The binder covers a patch of helix, strand and loop, rich in positively charged side chains, on an Rrf2 family transcriptional regulator from Thermodesulfobacteriaceae.

Target sequence: MEFGILEDYAVRMVLFLAQNNGKIISRGEISEAMAIPITVLARIGQTLEAAGIVEIHRGKRGGYKLRKPPEKITLLEVLESFIGKIAINKCVDNPNFCVREGVCPVNRIWKEINEKFRNLLRVDFKTLLEMEKTLT

Starting minibinder, 94 residues: SEDRVWAMLEQVLIAFQAGREEEGFRLADELMNYAKRFAKQSDEKTRSLIVDALAVLVDLPDSIFRKIAERHGIEVDEEMDGVPELLDNWLTSN

Predicted complex (target, then binder):
């Protein structure tokens, strides 16, 4: 499992929108500020809108705005909008993948590890903004 | 395909960003013509995605976007309101 560049760009986009919560921010401004190519940003915006994370405001004065407050948006939610529910291997999220499902102790360990991994990603964007302030 | 629409759009933006207006208008015409042909072969969901891609052209300077629209028979008011609806109507027109 590997997070790709689209997931990285999406996290940057949401972080910038969280810094400017309540405002509609143009594609050009987000692209320049976060170093995201404009066409990629527009595609990412479609995915984030479908997930209920951003609003797309079309037209001359358009752009993007968070649909809900930063404290209600998690890193996990953003990542899973692009890659689906995180599963560290096929055994975790694939019923009937292993004929020993139900009696396999290693499968149980993988499921526990996977949920702990997902829980680490439940940090919200208000918390991420506060962390950003302490780093700058 | 949708991927081709996005790739053609990128080439349009690159040309105008580089100050190559003649090339930019030619590429925009190719994009608009291709997008319309593709939309006619597509369902409503795909057509909506094409509208979203074409709407990125609004990020170009107003004079440039307006000229692209004029070349394709799209009338845009001075406030450029309702562009997604205008593009959707244009994609379905003959």
């Amino acid at each position: 499992m590997e997070f790709g560049i689209l997931e990285d760009y999406a996290v940057r986009m949401v972080l910038f929108l969280a810094q400017n919560n309540g405002k509609i921010i143009s594609r050009g401004e987000i692209s320049e500020a976060m170093a995201i190519p404009i066409t990629v940003l527009a595609r990412i915006g479609q995915t984030l809108e479908a997930a209920g994370i951003v609003e797309i405001h079309r037209g001359k004065r358009g752009g993007y705005k968070l649909r809900k407050p930063p404290e209600k948006i998690t890193l996990l939610e953003v990542l899973e909008s692009f890659i689906g529910k995180i599963a560290i291997n096929k055994c975790v999220d694939n019923p009937n993948f292993c004929v020993r499902e139900g009696v396999c102790p290693v499968n149980r360990i993988w499921k526990e590890i996977n949920e702990k991994f997902r829980n680490l990603l439940r940090v919200d964007f208000k918390t991420l903004l506060e962390m950003e302030k302490t780093l700058t | 395909s949708e991927d081709r629409v996005w790739a053609m759009l990128e080439q349009v933006l690159i040309a105008f960003q580089a100050g190559r207006e003649e090339e930019g208008f030619r590429l925009a015409d190719e994009l608009m013509n291709y997008a319309k042909r593709f939309a006619k072969q597509s369902d409503e969901k795909t057509r909506s995605l094409i509208v979203d891609a074409l709407a990125v052209l609004v990020d170009l300077p107003d004079s440039i976007f307006r000229k692209i629209a004029e070349r394709h028979g799209i009338e845009v008011d001075e406030e450029m309101d309702g562009v997604p609806e205008l593009l959707d109507n244009w994609l379905t027109s003959n």

All structures and binding effects here are computed, and none has been tested experimentally. Each mutant is made from, and compared with, the current lead, meaning the best design so far. Residues belong to the binder unless marked as the target's.

## Mutant 1

Q: Leu13, in helix 1, only grazes target Ile38 and Thr39. Is Leu13Phe favourable for binding?

A: Yes, it is predicted to be favourable, and it is carried forward. Phe13 packs against both residues, probably because its larger ring reaches further. Asp59 also meets target Ile38, while Asp52 loses its hydrogen bond to target Gln46 and Val56 leaves target Arg27.

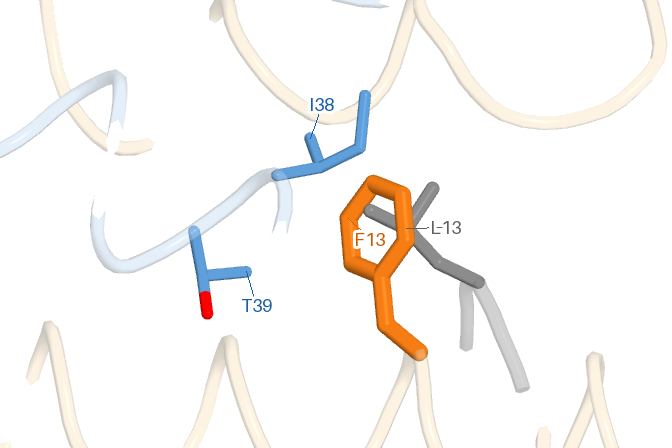
Leu13Phe beside target Ile38 and Thr39, with the old side chain gray, the new one orange and target residues blue. Here and below, any dashes link polar atoms that lie close in one sampled model; some don't hold up in repeat predictions, and the text doesn't count them.

## Mutant 2

Q: Leu9 in helix 1 rests on target Thr39, and Asp52 in helix 3 forms a salt bridge with target Arg58. Do Leu9Phe and Asp52Phe improve binding?

A: No, predicted binding declines sharply, and no reliable pose emerges. The rings may crowd the interface, but neither substitution can be blamed alone.

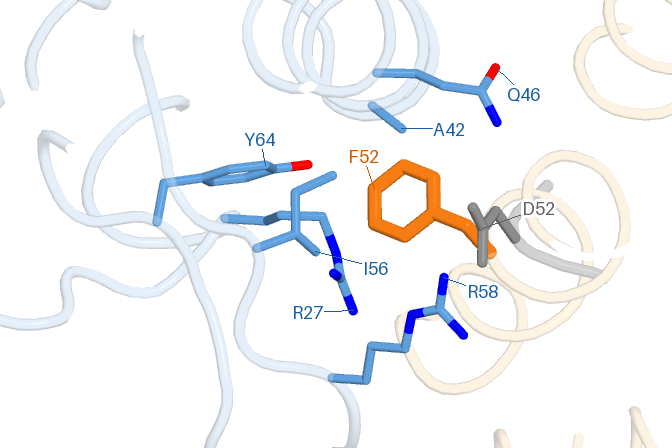
Asp52Phe among target Ala42, Gln46, Ile56 and Arg58.

## Mutant 3

Q: In helix 1, Leu9 lies against target Thr39, which Glu10 just brushes. Leu9Pro with Glu10Asn: gain, loss or wash?

A: A large predicted loss, with no dependable placement on the target. Proline lacks the backbone hydrogen that a helix needs and may distort this one, although Asn10 could contribute.

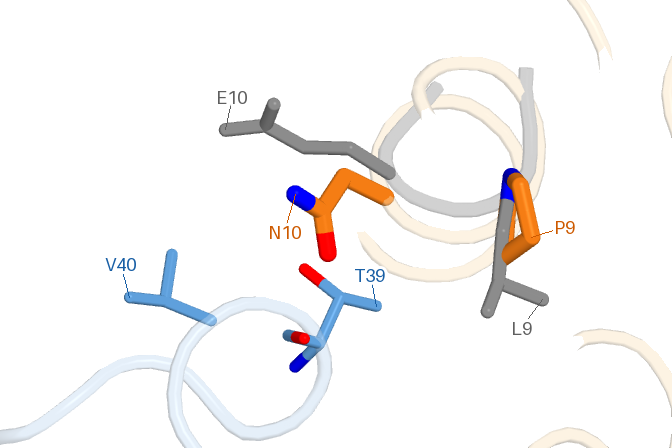
Leu9Pro and Glu10Asn, laid onto the earlier design's pose, near target Thr39 and Val40.

## Mutant 4

Q: Ala55, in helix 3, scarcely reaches target Arg27. What does Ala55Asp do to the strength of the complex?

A: It strengthens the modelled complex greatly, giving a new current lead. Asp55 makes a salt bridge and a backbone hydrogen bond with target Arg27, packs against target Arg58 and hydrogen-bonds to the backbone of target Gly59. Ser48 and Val51 also engage target Arg58. A short acid seems well matched to this positive site.

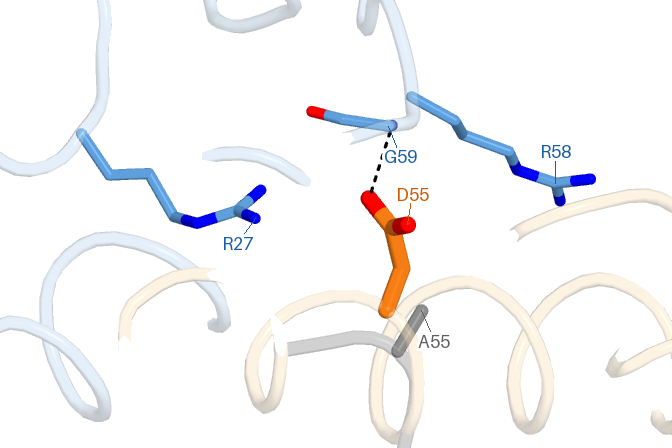
Ala55Asp with target Arg27, Arg58 and Gly59.

## Mutant 5

Q: Phe13 covers target Ile38 and Thr39. Does Phe13Ser weaken or strengthen binding?

A: Neither; predicted binding is steady, and Phe13 stays. Ser13 only skims target Thr39, and Val58 leaves target Lys60. The ring may matter less now that Asp55 anchors the binder.

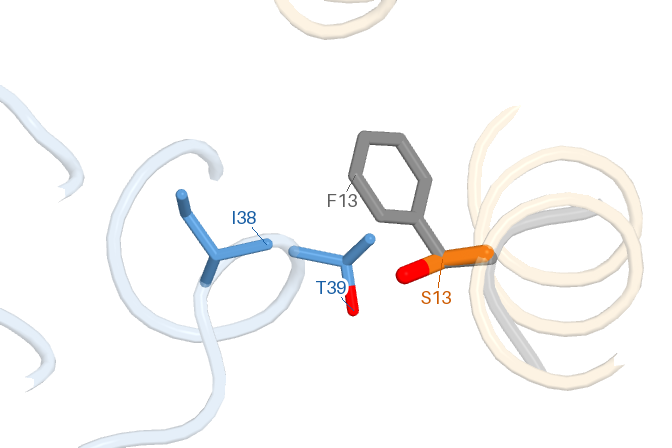
Phe13Ser beside target Ile38 and Thr39.

## Mutant 6

Q: Pro84, in helix 5, sits against target Arg58 and Gly59. Is Pro84Ile a downgrade from the current lead?

A: Yes, a predicted downgrade. Ile84 keeps contact with target Arg58 but loses target Gly59, and Ser48 loses its hydrogen bonds to target Arg58. The bulkier, branched side chain may fit poorly against this target loop.

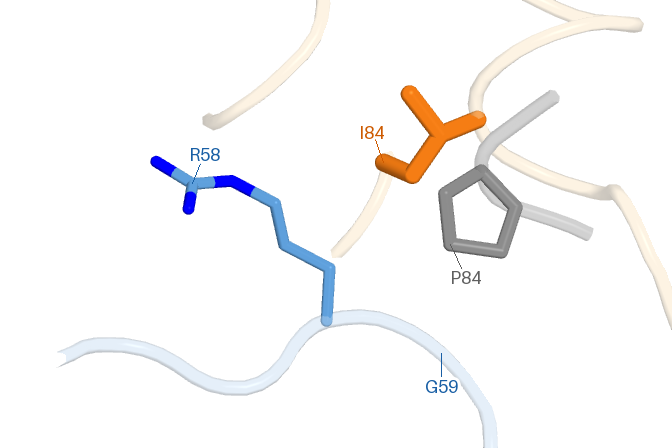
Pro84Ile beside target Arg58 and Gly59.

## Mutant 7

Q: Ile14 in helix 1 has no consistent target contact, while Val51 in helix 3 leans on target Arg58. Is Ile14Glu with Val51Leu favourable?

A: Yes, the prediction is favourable, and both join the current lead. Glu14 has no consistent contact either, and Leu51 meets the same arginine, so the contacts do not explain the gain. Closer packing or added negative charge might help.

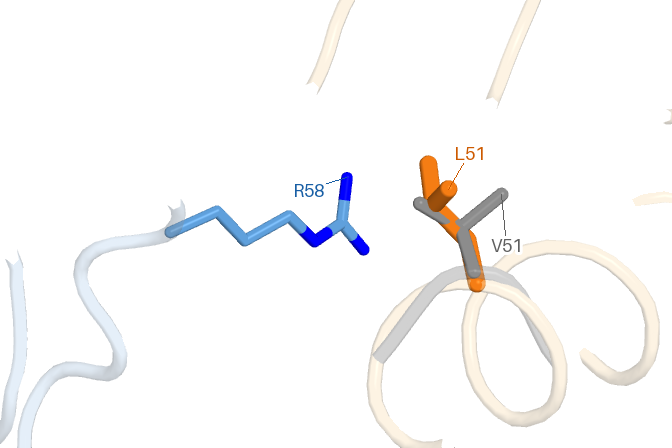
Val51Leu beside target Arg58.

## Mutant 8

Q: In helix 3, Ser48 hydrogen-bonds to target Arg58, while Asp52 pairs with that arginine and touches target Gln46. Do Ser48Tyr and Asp52Tyr improve binding?

A: No, predicted binding is on a par, and neither is kept. Tyr48 merely grazes target Glu49. Tyr52 nestles against target Ala42, Gln46 and Ile56, hydrogen-bonding to the target's Tyr64 and Ala42 backbone. Target Arg58 loses Leu51 but gains salt bridges to Asp55 and Asp88, so new contacts plausibly offset lost ones.

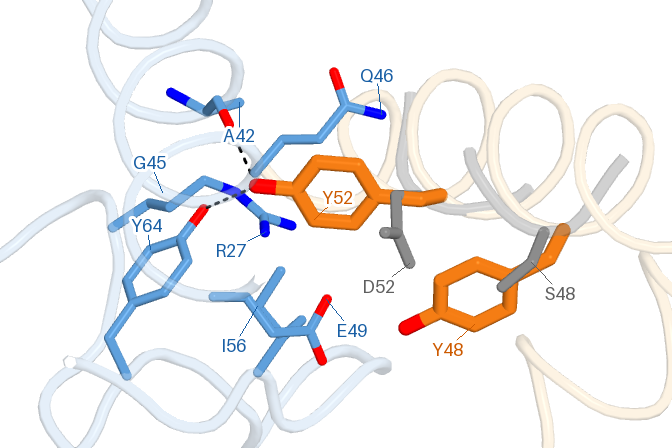
Ser48Tyr and Asp52Tyr among target Ala42, Gln46, Glu49, Ile56 and Tyr64.

## Mutant 9

Q: Asp81, in a loop, forms a salt bridge with target Arg61, and Pro84 contacts target Arg58 and Gly59. Asp81Leu with Pro84Ala: gain, loss or wash?

A: A predicted wash, so the current lead stands. Leu81 hardly reaches target Arg61, and Ala84 retains only target Arg58. The salt bridge appears dispensable, and small alanine may fit where isoleucine does not.

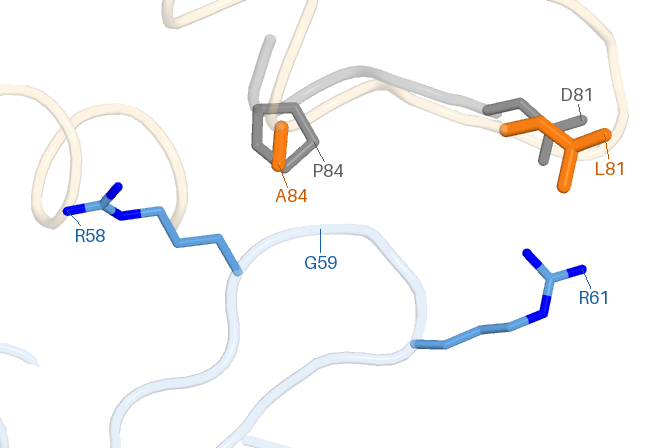
Asp81Leu and Pro84Ala with target Arg58, Gly59 and Arg61.

## Mutant 10

Q: Trp6 in helix 1 spans target Ala42, Arg43 and Gln46, and Val58 in helix 3 touches target Lys60. What do Trp6Val and Val58Trp do to the complex?

A: They weaken it greatly in the model. Val6 reaches only target Arg43, whose salt bridge to Asp3 disappears. Trp58 lies against target Gly59 and Lys60, while Glu79 and Met80 lose contacts with that target loop. Removing one broad ring, adding another, or both could be responsible.

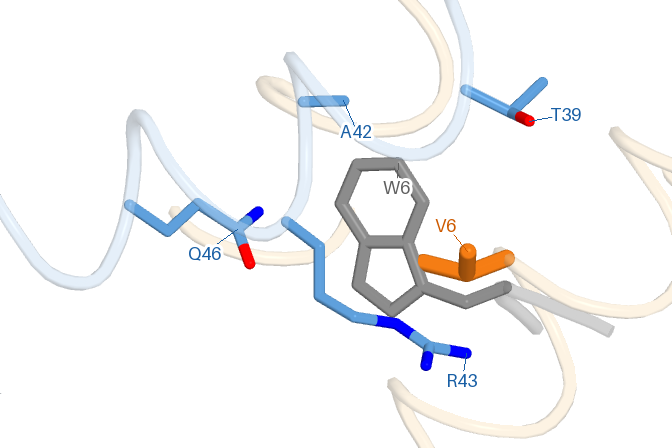
Trp6Val with target Thr39, Ala42, Arg43 and Gln46.

## Mutant 11

Q: Asp55 links target Arg27, Arg58 and Gly59. Does Asp55Glu weaken or strengthen binding?

A: It weakens predicted binding. Glu55 keeps the backbone hydrogen bond with target Arg27 and the packing against target Arg58, but here lacks the salt bridge and the bond to target Gly59. Since charge is unchanged, extra length is the likely problem.

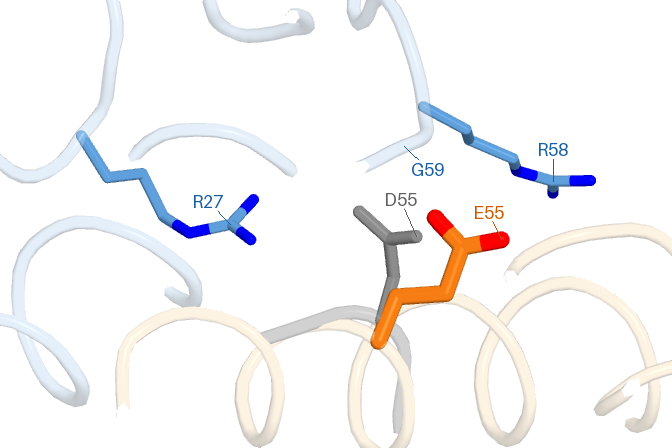
Asp55Glu with target Arg27, Arg58 and Gly59.

## Mutant 12

Q: Glu10 brushes target Thr39, and Ser48 hydrogen-bonds to target Arg58. Is Glu10Ala with Ser48Gln a downgrade?

A: No, it is predicted to be a lateral move, and is not kept. Both positions retain their contacts, suggesting that polar glutamine can stand in for serine and that Glu10 contributes little.

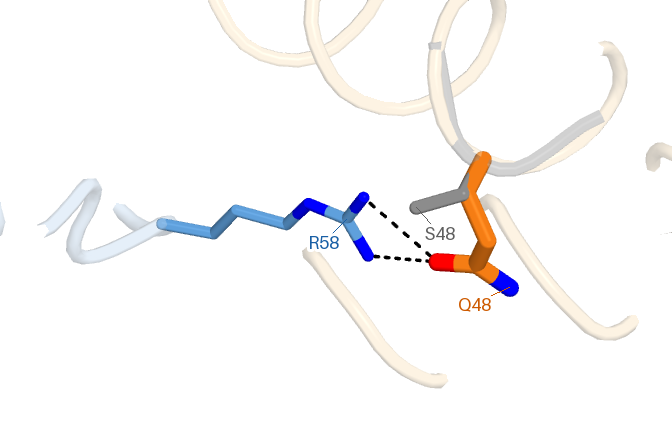
Ser48Gln beside target Arg58.

## Mutant 13

Q: Leu49, in helix 3, meets target Gln46 through packing and a backbone hydrogen bond. Is Leu49Asp favourable?

A: It is predicted to be neutral, so Leu49 remains. Asp49 preserves both contacts, perhaps because neither requires a hydrophobic side chain.

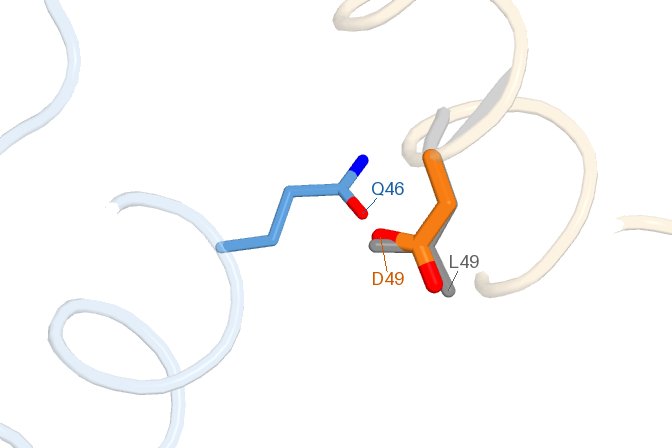
Leu49Asp beside target Gln46.

## Mutant 14

Q: Leu49Gln replaces the same leucine lying against target Gln46. Does it improve binding?

A: No, computed binding is level with the current lead, which stays. Gln49 loses the packing but keeps the backbone hydrogen bond, suggesting that this side-chain contact adds little.

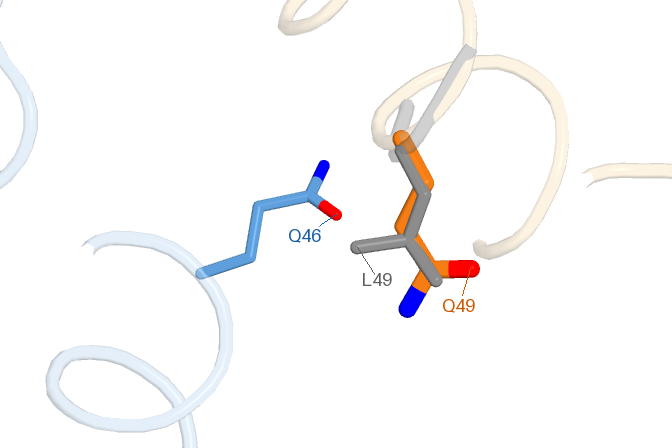
Leu49Gln beside target Gln46.

## Mutant 15

Q: Asp55 engages target Arg27, Arg58 and Gly59, and loop residue Glu79 makes a backbone hydrogen bond to target Arg61. Asp55Glu with Glu79Ile: gain, loss or wash?

A: A predicted loss. Ile79 keeps its backbone bond. This time Glu55 retains the salt bridge to target Arg27 and the bond to target Gly59, but loses the backbone bond with that arginine. Both Glu55 mutants give up part of aspartate's network, which points to a poorer geometric fit.

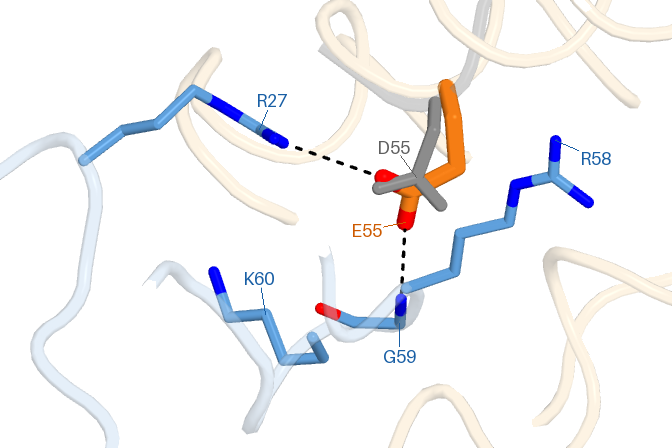
Asp55Glu with target Arg27, Arg58, Gly59 and Lys60.

## Mutant 16

Q: In helix 3, Leu49 contacts target Gln46 and Val56 rests on target Arg27. What do Leu49Glu and Val56Gln do to the complex?

A: They weaken the modelled complex greatly, and the binder sits differently. Glu49 pairs with target Lys60, while Gln56 meets target Arg58 and Gly59, hydrogen-bonding to the latter's backbone. The tolerance of position 49 casts suspicion on Val56Gln, but no mutant isolates it.

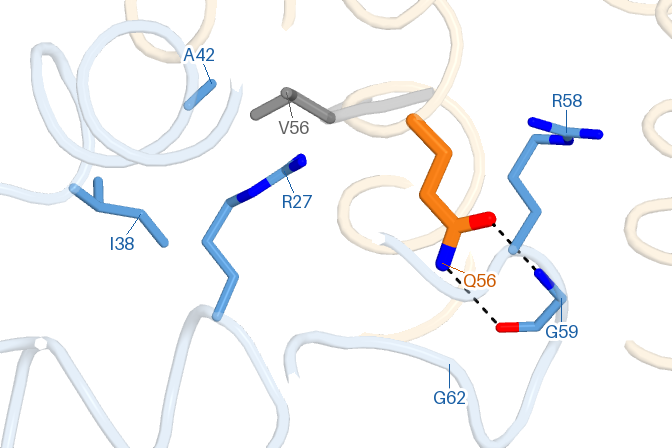
Val56Gln among target Arg27, Ile38, Arg58 and Gly59.

## The best design

Mutant 7 ranks best overall. It carries Leu13Phe, Ile14Glu, Val51Leu and Ala55Asp, has a confidently modelled interface, and is predicted to bind far better than the start.

Final sequence: SEDRVWAMLEQVFEAFQAGREEEGFRLADELMNYAKRFAKQSDEKTRSLILDALDVLVDLPDSIFRKIAERHGIEVDEEMDGVPELLDNWLTSN

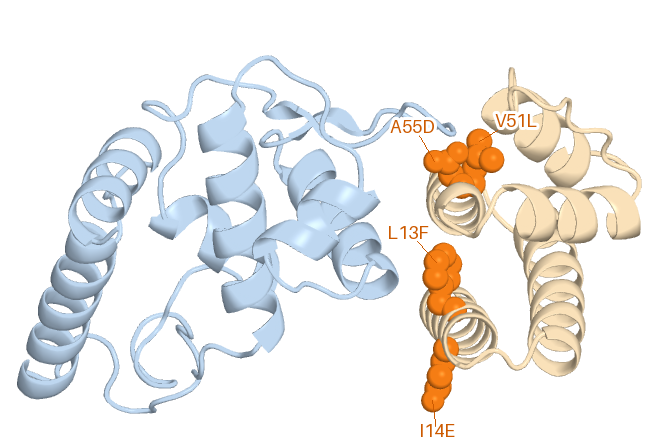
The whole final complex, with the target pale blue, the binder pale orange and side chains that differ from the start as orange spheres.

## What this target wants

Above all, the predictions favour aspartate at position 55, facing target Arg27, Arg58 and Gly59; both alanine and the longer glutamate fare worse. Around it, the best design pairs Asp3, Asp52, Asp59 and Asp62 with target Arg43, Arg58, Arg27 and Lys60, respectively. Trp6, Leu9 and Phe13 supply hydrophobic cover for the target helix running from Ile38 to Gln46, although Phe13 looks optional once Asp55 is present. Leu51 and Glu14 are favoured as a pair, and position 84 seems to prefer a compact residue.

Positions 10, 48, 49 and 81 accept some variation, and tyrosine is tolerated at 52 alongside Tyr48. The predictions argue against lengthening Asp55 or placing isoleucine at 84. Less certainly, because these substitutions come in pairs, they discourage proline in helix 1, phenylalanines at 9 and 52, shrinking Trp6 while enlarging Val58, and replacing Val56 with a longer polar side chain.